# An antibody Fv against a plasmid stabilization system protein

The target is a plasmid stabilization system protein from Sphingobacteriaceae.

Target sequence: MYNIRFHPAAETEYLEAYQWYEERLEGLGQRFSHAVEKQISLISKKPEQYQLKKRDCRESKVEVFPYIIVFKMYPERNEILITAIFHTSRKPVKKFRK

Starting Fv, numbered sequentially along each chain: VH: QVQLVQSGAEVKKPGASVKVSCKASGYNFQNYPMHWVRQAPGQGLEWMGYIYPHNGNTKYAQNFQDRVTMTRDTSISTAYMELSRLRSDDTAVYYCARPLLPLILGGPLYYWGQGTTVTVSS VL: DIVMSQSPSSLSASVGDRVTITCKSSQSLLYSGGTNDYLAWYQQKPGKSPKLLIYWAKLLQSGVPDRFSGSGSGTDFTLTISSLQPEDFATYYCQQSLDPLTFGQGTKLEIK

Co-folded model of the target and the binder:
Amino acid sequence: MYNIRFHPAAETEYLEAYQWYEERLEGLGQRFSHAVEKQISLISKKPEQYQLKKRDCRESKVEVFPYIIVFKMYPERNEILITAIFHTSRKPVKKFRK
Amino acid sequence: QVQLVQSGAEVKKPGASVKVSCKASGYNFQNYPMHWVRQAPGQGLEWMGYIYPHNGNTKYAQNFQDRVTMTRDTSISTAYMELSRLRSDDTAVYYCARPLLPLILGGPLYYWGQGTTVTVSS
Amino acid sequence: DIVMSQSPSSLSASVGDRVTITCKSSQSLLYSGGTNDYLAWYQQKPGKSPKLLIYWAKLLQSGVPDRFSGSGSGTDFTLTISSLQPEDFATYYCQQSLDPLTFGQGTKLEIK
Repeated sequence: MYNIRFHPAAETEYLEAYQWYEERLEGLGQRFSHAVEKQISLISKKPEQYQLKKRDCRESKVEVFPYIIVFKMYPERNEILITAIFHTSRKPVKKFRK
Repeated sequence: QVQLVQSGAEVKKPGASVKVSCKASGYNFQNYPMHWVRQAPGQGLEWMGYIYPHNGNTKYAQNFQDRVTMTRDTSISTAYMELSRLRSDDTAVYYCARPLLPLILGGPLYYWGQGTTVTVSS
Repeated sequence: DIVMSQSPSSLSASVGDRVTITCKSSQSLLYSGGTNDYLAWYQQKPGKSPKLLIYWAKLLQSGVPDRFSGSGSGTDFTLTISSLQPEDFATYYCQQSLDPLTFGQGTKLEIK
């Protein structure tokens, strides 16, 4: 299994999304974070099953919520870098980071 | 219904080691760092380090680096903190704590164990 | 390490008072490109584990009374209790989690 690390921008996106849902309904942010956690667990087990996209990034959908987890694999370090927690309605140019 | 239940109080002599356990329940143990924080009598909170259970990776505070070892047993959802070469100023309550969100930098520590009193008598 | 300095070290106040406690960090806790400061506030009563009150400088944790609020950004942060209640007499800690993790020395709030 791969070690998970967040790009600081992805942490910010995750925190902002959590906050946005929690402001709408108490406990909804927790449901969002559990969905993200579940999907990252799936990614960490078999990350190569996700289609390679631009800039060596891969994507995985968050169940129920309109978010995509964008990540890069670093097999030499046994590491996955989460590069974005991206809302599907945002402009795609901001999705893929170096 | 997340719970962190720690092992009982310990009395040790200087030079000995102590190993405190923290049994987690109610969540996916592997996906959250487990932090250790201590508090000497009448003193503030002092962060000691964390372990990330799914791979066993640790980060220790610099002044504990050469004396602390953090481990886990994922089969029983339990984290351990061992402090060696004990001195009288290691007398403290030792807490395990879990962050609010998974896989995030240290973060806010939302769930806390009940604390384990370790007394090092000279 | 990031040094966290709290002020005052102790404070006496009456029920109903407005209380402020400050926390200063040796470097900015606002990560570049983000809107959240990596700062938390905790309450601790004697013999009890710390309780999270405020996270990311301003967000009230679920179940915490709304008389508690957090403010500030960058290096200067404030915890405010708008109308002090008997159960609020405790020690309060700030904590940064940007790199790696450090606590302030605490502020003891006593009834007077």

All structures and binding effects here are computed predictions, not laboratory measurements.

## Heavy-chain loops and the light framework

The first design puts leucine in place of both heavy Asn31 and heavy Pro102, and it ranks lower than the starting Fv, which remains the reference. Both original residues lie against target Glu37, and the asparagine hydrogen-bonds to it. Leucine's side chain cannot make that bond, a possible cost, but the mutant has no reliable pose to inspect.

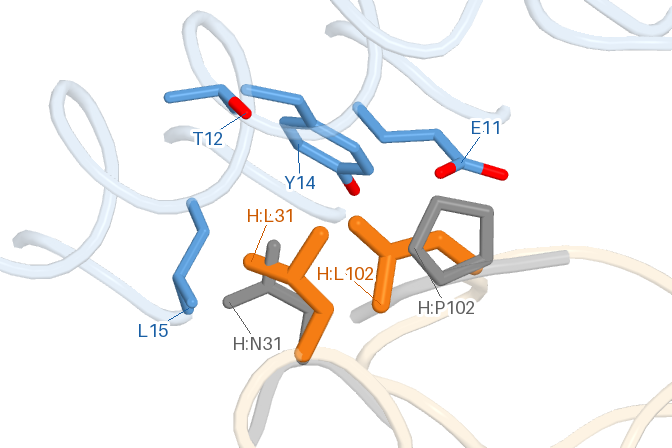
Leucines at heavy 31 and 102 (orange), with the old side chains (gray) overlaid on the new pose near target Glu11, Thr12, Tyr14 and Leu15 (blue). Here and below, any dashes link polar atoms that lie close in one sampled model; some don't hold up in repeat predictions, and the text doesn't count them.

With arginine in place of heavy Asn31 and lysine in place of heavy Pro102, the Fv is predicted to bind more weakly. Positive charges might seem to suit target Glu37, yet the modelled complex is too uncertain to show any salt bridge. A nearby acid is apparently not enough to favor this pair.

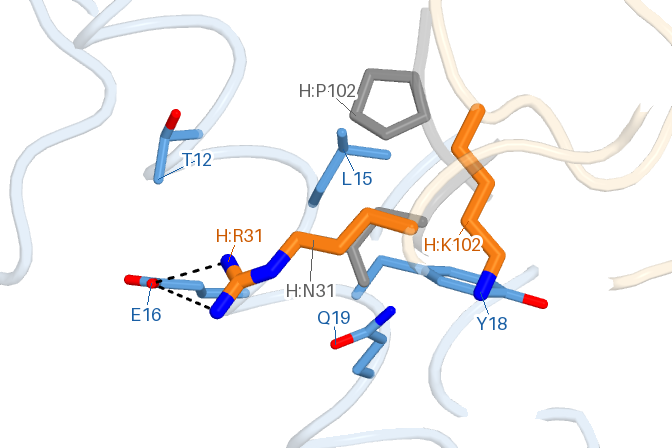
Heavy Arg31 and Lys102, overlaid with the old residues, near target Leu15, Glu16 and Tyr18.

Lysine in place of heavy Leu103, together with arginine in place of light Tyr55, also ranks lower. In the reference, the leucine rests on target Phe6 and Ile40, and the framework tyrosine on target Tyr18. Charged groups probably suit these largely nonpolar contacts poorly, although the new binding mode is unresolved.

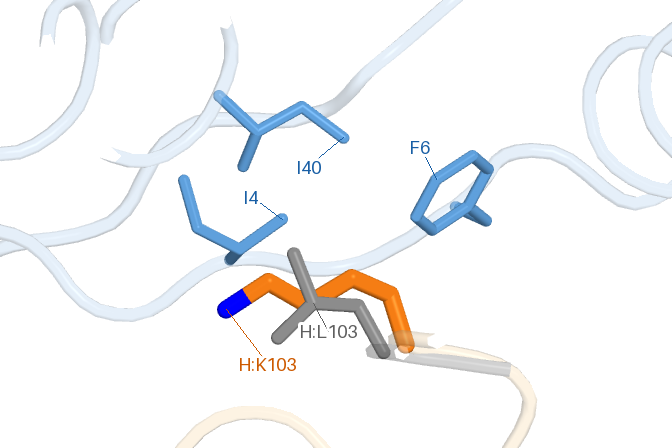
Lysine in place of heavy Leu103, with target Ile4, Phe6 and Ile40.

Tryptophan in place of heavy Asn31 and phenylalanine in place of heavy His54 leave the ranking about the same. The tryptophan trades the hydrogen bond to target Glu37 for packing against target Ile4, Glu37 and Ser41. The phenylalanine settles on target Met1, Tyr2 and Asn3, which histidine only grazes. Added packing may simply offset the lost bond, and neither mutation is kept.

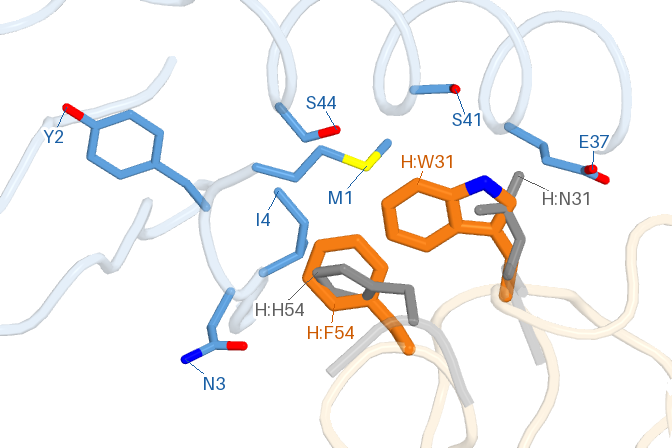
Heavy Trp31 and Phe54, with target Met1 to Ile4, Glu37 and Ser41.

A design with leucine in place of heavy Asn55 and arginine in place of heavy Pro102 ranks far lower. In the reference, the asparagine just brushes target Asn3, while the proline sits against target Glu37. No dependable pose emerges, so contacts cannot explain the size of the drop.

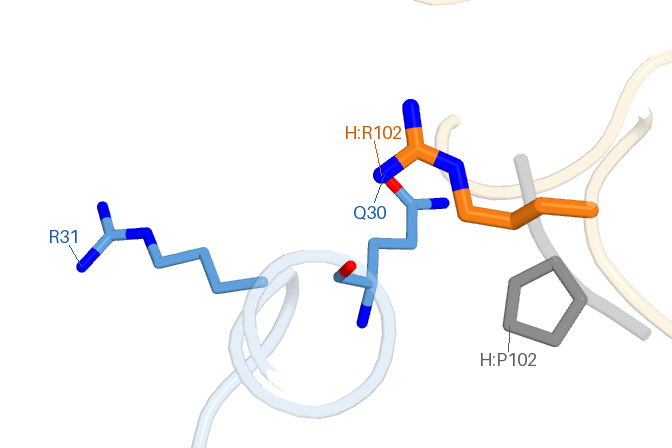
Arginine in place of heavy Pro102, old and new overlaid, near target Gln30 and Arg31.

Aspartate in place of heavy Asn55, with threonine in place of heavy Leu105, is predicted to bind more tightly, and this design becomes the reference. The aspartate makes no lasting contact, and the threonine only skims target Glu11, where the leucine had no steady partner. Elsewhere, heavy Ile104 and light Tyr38 gain packing on target Leu15, and the light Thr35 backbone hydrogen-bonds to target Glu16. The benefit may be indirect and cannot be assigned to either mutation.

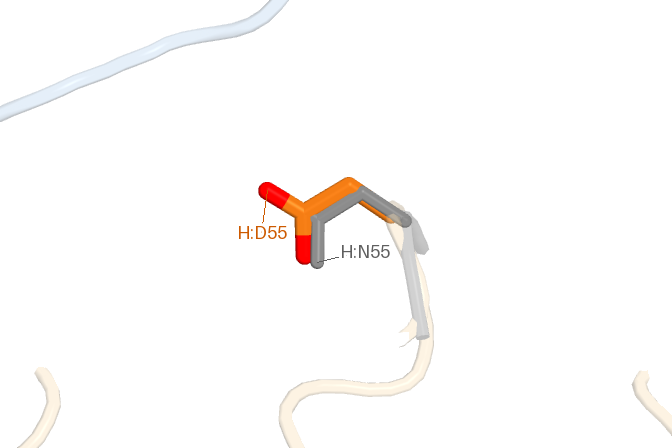
Aspartate in place of heavy Asn55, old and new overlaid, with no target residue near enough to draw.

Glycine in place of heavy Leu103 lowers the ranking. The leucine packs against target Phe6, Glu37 and Ile40, whereas glycine scarcely reaches target Ile4. The pose shifts: heavy Tyr32 replaces heavy Asn31 in bonding to target Glu37, and heavy Leu100 and Leu101 leave target Tyr18. This single mutation suggests that the leucine anchors CDR-H3 on a hydrophobic patch.

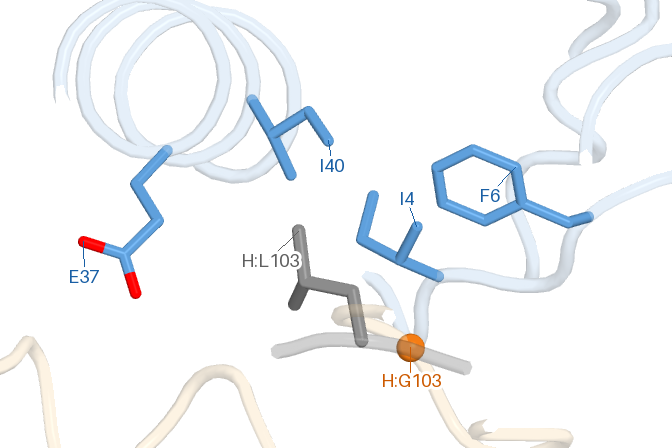
Glycine in place of heavy Leu103, with target Ile4, Phe6, Glu37 and Ile40.

Predicted binding hardly changes with isoleucine in place of heavy Pro102 and histidine in place of light Thr35. The isoleucine adds target Phe6 and Ile40 to the proline's contact with Glu37, but the pose moves and heavy Leu103 loses target Phe6. The histidine keeps a side-chain hydrogen bond to target Glu16 without the backbone one. Contacts appear to be exchanged with no net benefit, and the reference stands.

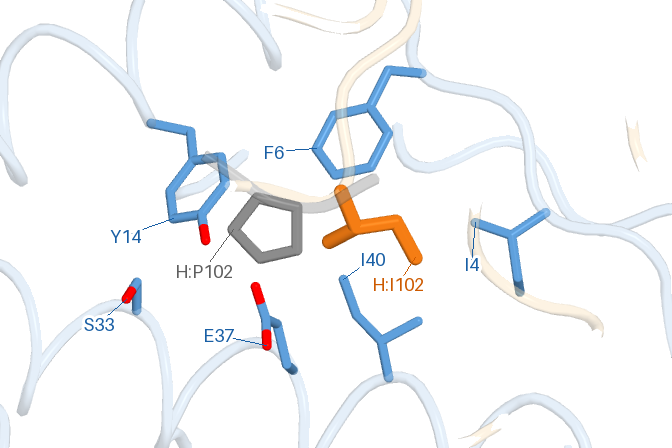
Isoleucine in place of heavy Pro102, with target Phe6, Tyr14, Glu37 and Ile40.

## The light chain and CDR-H3 around target Leu15

With phenylalanine in place of light Tyr38 and arginine in place of light Tyr55, the design ranks lower. These tyrosines lie against target Leu15 and Tyr18 respectively, and their replacements cannot be placed with confidence. Both designs containing light Arg55 fare worse, which casts suspicion on it, though neither tests it alone.

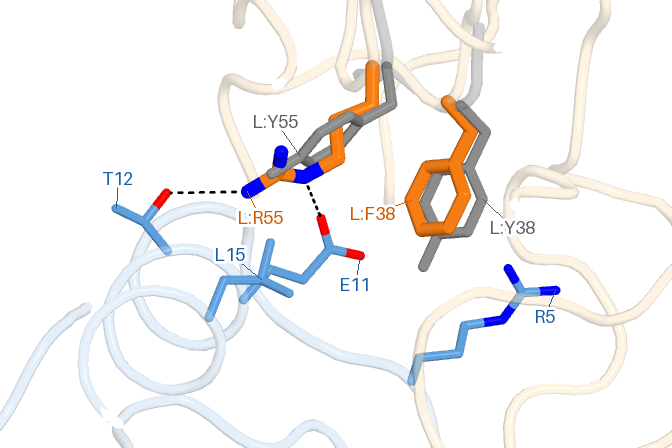
Light Phe38 and Arg55, overlaid with the old residues, near target Arg5, Glu11, Thr12 and Leu15.

Isoleucine in place of light Asn36 is predicted to bind far more tightly and is carried forward in a new reference. The asparagine hardly meets target Glu16 and Gln19, while the isoleucine packs against target Leu15 and Glu16. A branched hydrocarbon probably covers this part of the helix better than a polar amide.

CDR-H3 adjusts too. Heavy Leu101 and Ile104 release target Leu15, heavy Leu101 and Leu103 reach target Tyr14 and Val36 respectively, and the heavy Pro102 backbone hydrogen-bonds to target Tyr14.

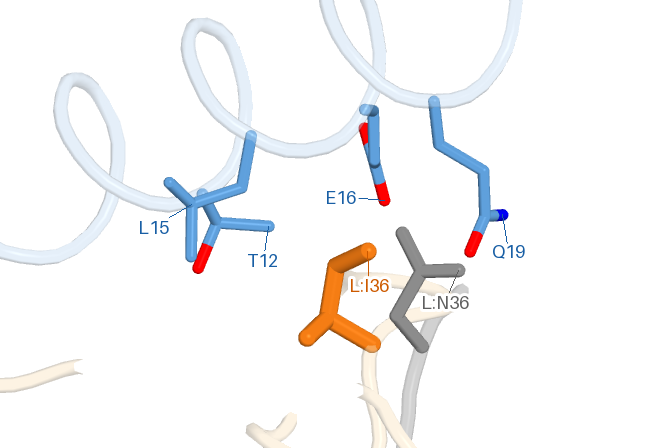
Isoleucine in place of light Asn36, with target Thr12, Leu15, Glu16 and Gln19.

Threonine in place of heavy Leu101, plus glycine in place of light Tyr31, ranks about level with the reference and is not retained. The threonine holds target Tyr18 but loses Tyr14, and the glycine gives up the tyrosine's contacts with target Pro8, Ala9 and Thr12. Those contacts may be worth little, or heavy Ile104 may compensate by regaining target Leu15.

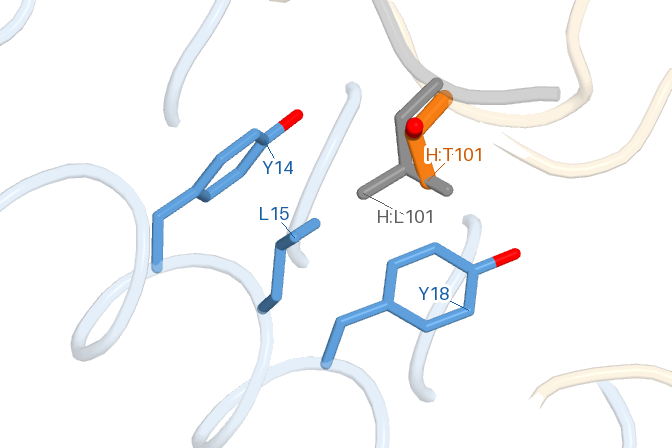
Threonine in place of heavy Leu101, with target Tyr14, Leu15 and Tyr18.

Threonine in place of heavy Asn28 and isoleucine in place of heavy Leu101 rank higher, and both join the reference. Heavy position 28 only grazes target Glu37 either way. The isoleucine keeps target Tyr14 and Tyr18 and adds Leu15, so branching nearer the backbone may fit the helix better, although its effect is not isolated. Heavy His54 also gains a hydrogen bond to the target Tyr2 backbone, while light Tyr31 loses target Pro8 and Thr12.

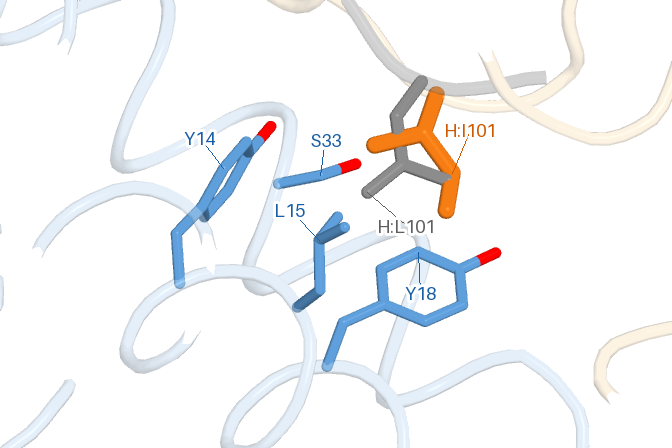
Isoleucine in place of heavy Leu101, with target Tyr14, Leu15, Tyr18 and Ser33.

## CDR-H3 and the rim of the interface

The Fv is predicted to bind more weakly with serine in place of heavy Gly107 and alanine in place of light Gly34. Before and after, the heavy position has no stable target contact and the light one only brushes target Thr12 and Glu16. The cost may be indirect: despite some gains elsewhere, heavy Ile101 loses target Leu15, heavy Leu103 loses target Val36, and light Thr35 loses its backbone bond to target Glu16.

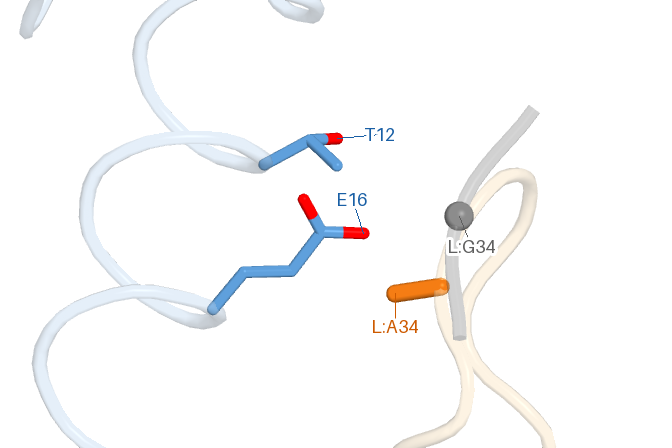
Alanine in place of light Gly34, with target Thr12 and Glu16.

Valine in place of heavy Ile104, alongside arginine in place of light Leu60, makes little difference to the ranking. The shorter valine still meets target Glu11, Tyr14 and Leu15, and neither residue at light 60 engages the target steadily. Light Tyr55 gains a hydrogen bond to target Tyr18, with no evident benefit. The reference stays.

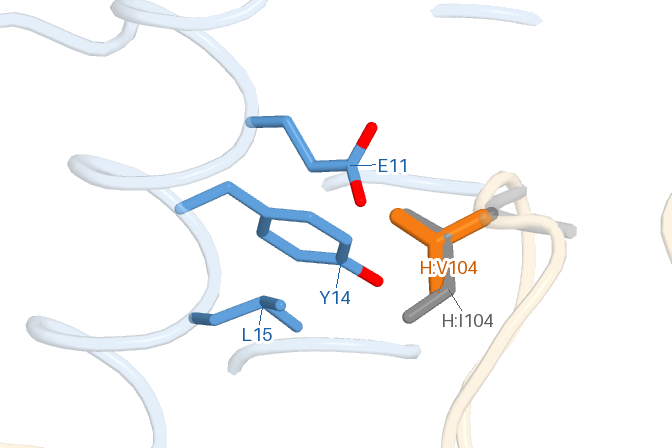
Valine in place of heavy Ile104, with target Glu11, Tyr14 and Leu15.

Pairing valine in place of heavy Ile104 with proline in place of light Gly33 again gives similar predicted binding, and neither is kept. The valine preserves the isoleucine's partners, and light 33 stays off the target. Both valine designs suggest that heavy 104 tolerates a slightly smaller hydrophobic residue.

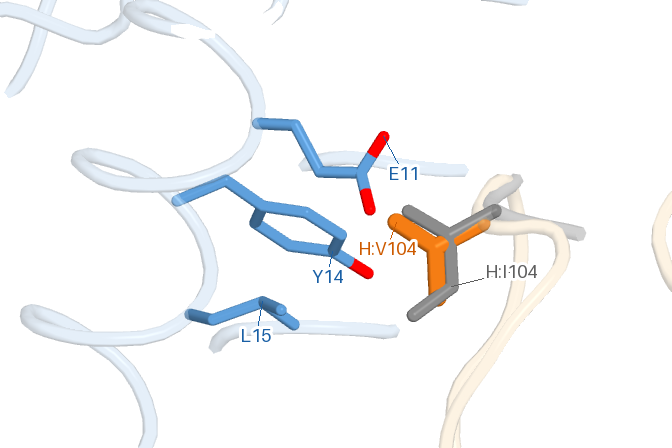
Valine at heavy 104, beside target Glu11, Tyr14 and Leu15.

Glycine in place of heavy Ile101, with asparagine in place of light Asp99, ranks far lower. The isoleucine spans target Tyr14, Leu15 and Tyr18, whereas the aspartate has no consistent target contact. Lost packing and a looser CDR-H3 are plausible causes, but the mutations come together and yield no trustworthy pose.

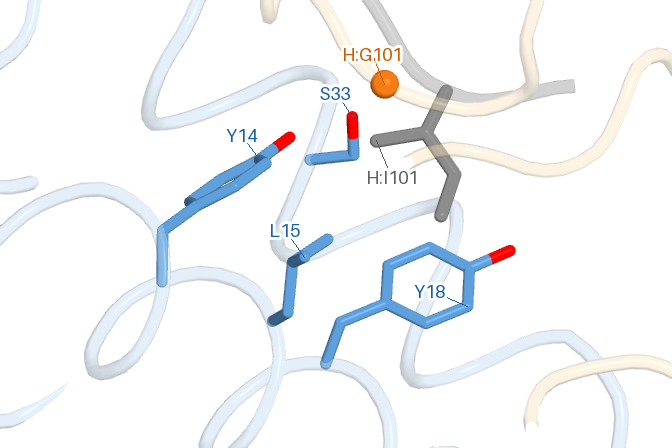
Glycine in place of heavy Ile101, with target Tyr14, Leu15, Tyr18 and Ser33.

On its own, alanine in place of light Gly34 ranks about the same and is not adopted. Like glycine, it only skims target Thr12 and Glu16. This points to heavy Ser107, alone or in combination, as the source of the earlier pair's decline, perhaps because CDR-H3 needs glycine's backbone freedom there.

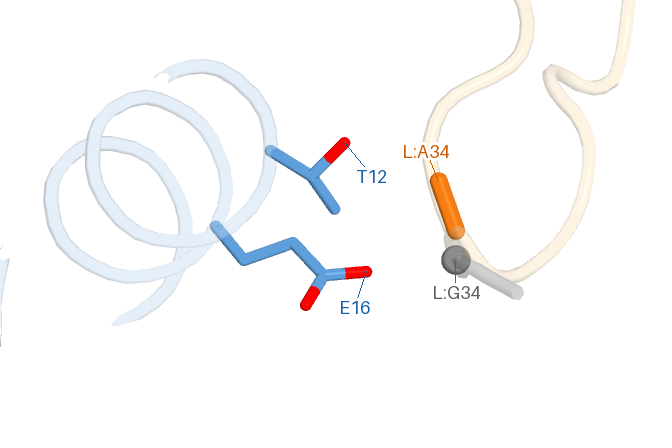
Alanine at light 34, beside target Thr12 and Glu16.

## The whole interface

The best design carries heavy Thr28, Asp55, Ile101 and Thr105, plus light Ile36. It ranks far higher than the starting Fv, and its interface is predicted with confidence.

Final Fv: VH: QVQLVQSGAEVKKPGASVKVSCKASGYTFQNYPMHWVRQAPGQGLEWMGYIYPHDGNTKYAQNFQDRVTMTRDTSISTAYMELSRLRSDDTAVYYCARPLIPLITGGPLYYWGQGTTVTVSS VL: DIVMSQSPSSLSASVGDRVTITCKSSQSLLYSGGTIDYLAWYQQKPGKSPKLLIYWAKLLQSGVPDRFSGSGSGTDFTLTISSLQPEDFATYYCQQSLDPLTFGQGTKLEIK

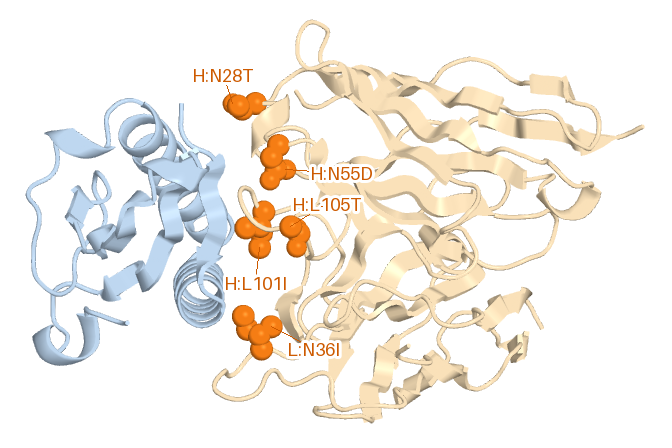
The final complex, with the target pale blue, the Fv pale orange and the mutated side chains as orange spheres.

The predictions favor hydrophobic cover for the target helix bearing Tyr14, Leu15 and Tyr18. Isoleucine at light 36 has the clearest support, accompanied by isoleucine at heavy 101, isoleucine or valine at heavy 104, and the rings of light Tyr38, Tyr55 and Trp56. The second target patch, Phe6, Val36 and Ile40, appears to want a substantial nonpolar side chain such as leucine at heavy 103.

Around this core, heavy Asn31, light Thr35 and light Ser62 offer neutral hydrogen-bonding groups to target Glu37, Glu16 and Glu26 respectively, and the heavy Pro102 backbone bonds to target Tyr14.

The predictions argue against glycine at heavy 103. With less certainty, because the mutations come in pairs, they also disfavor glycine at heavy 101, serine at heavy 107, and positive charges at heavy 102, heavy 103 or light 55.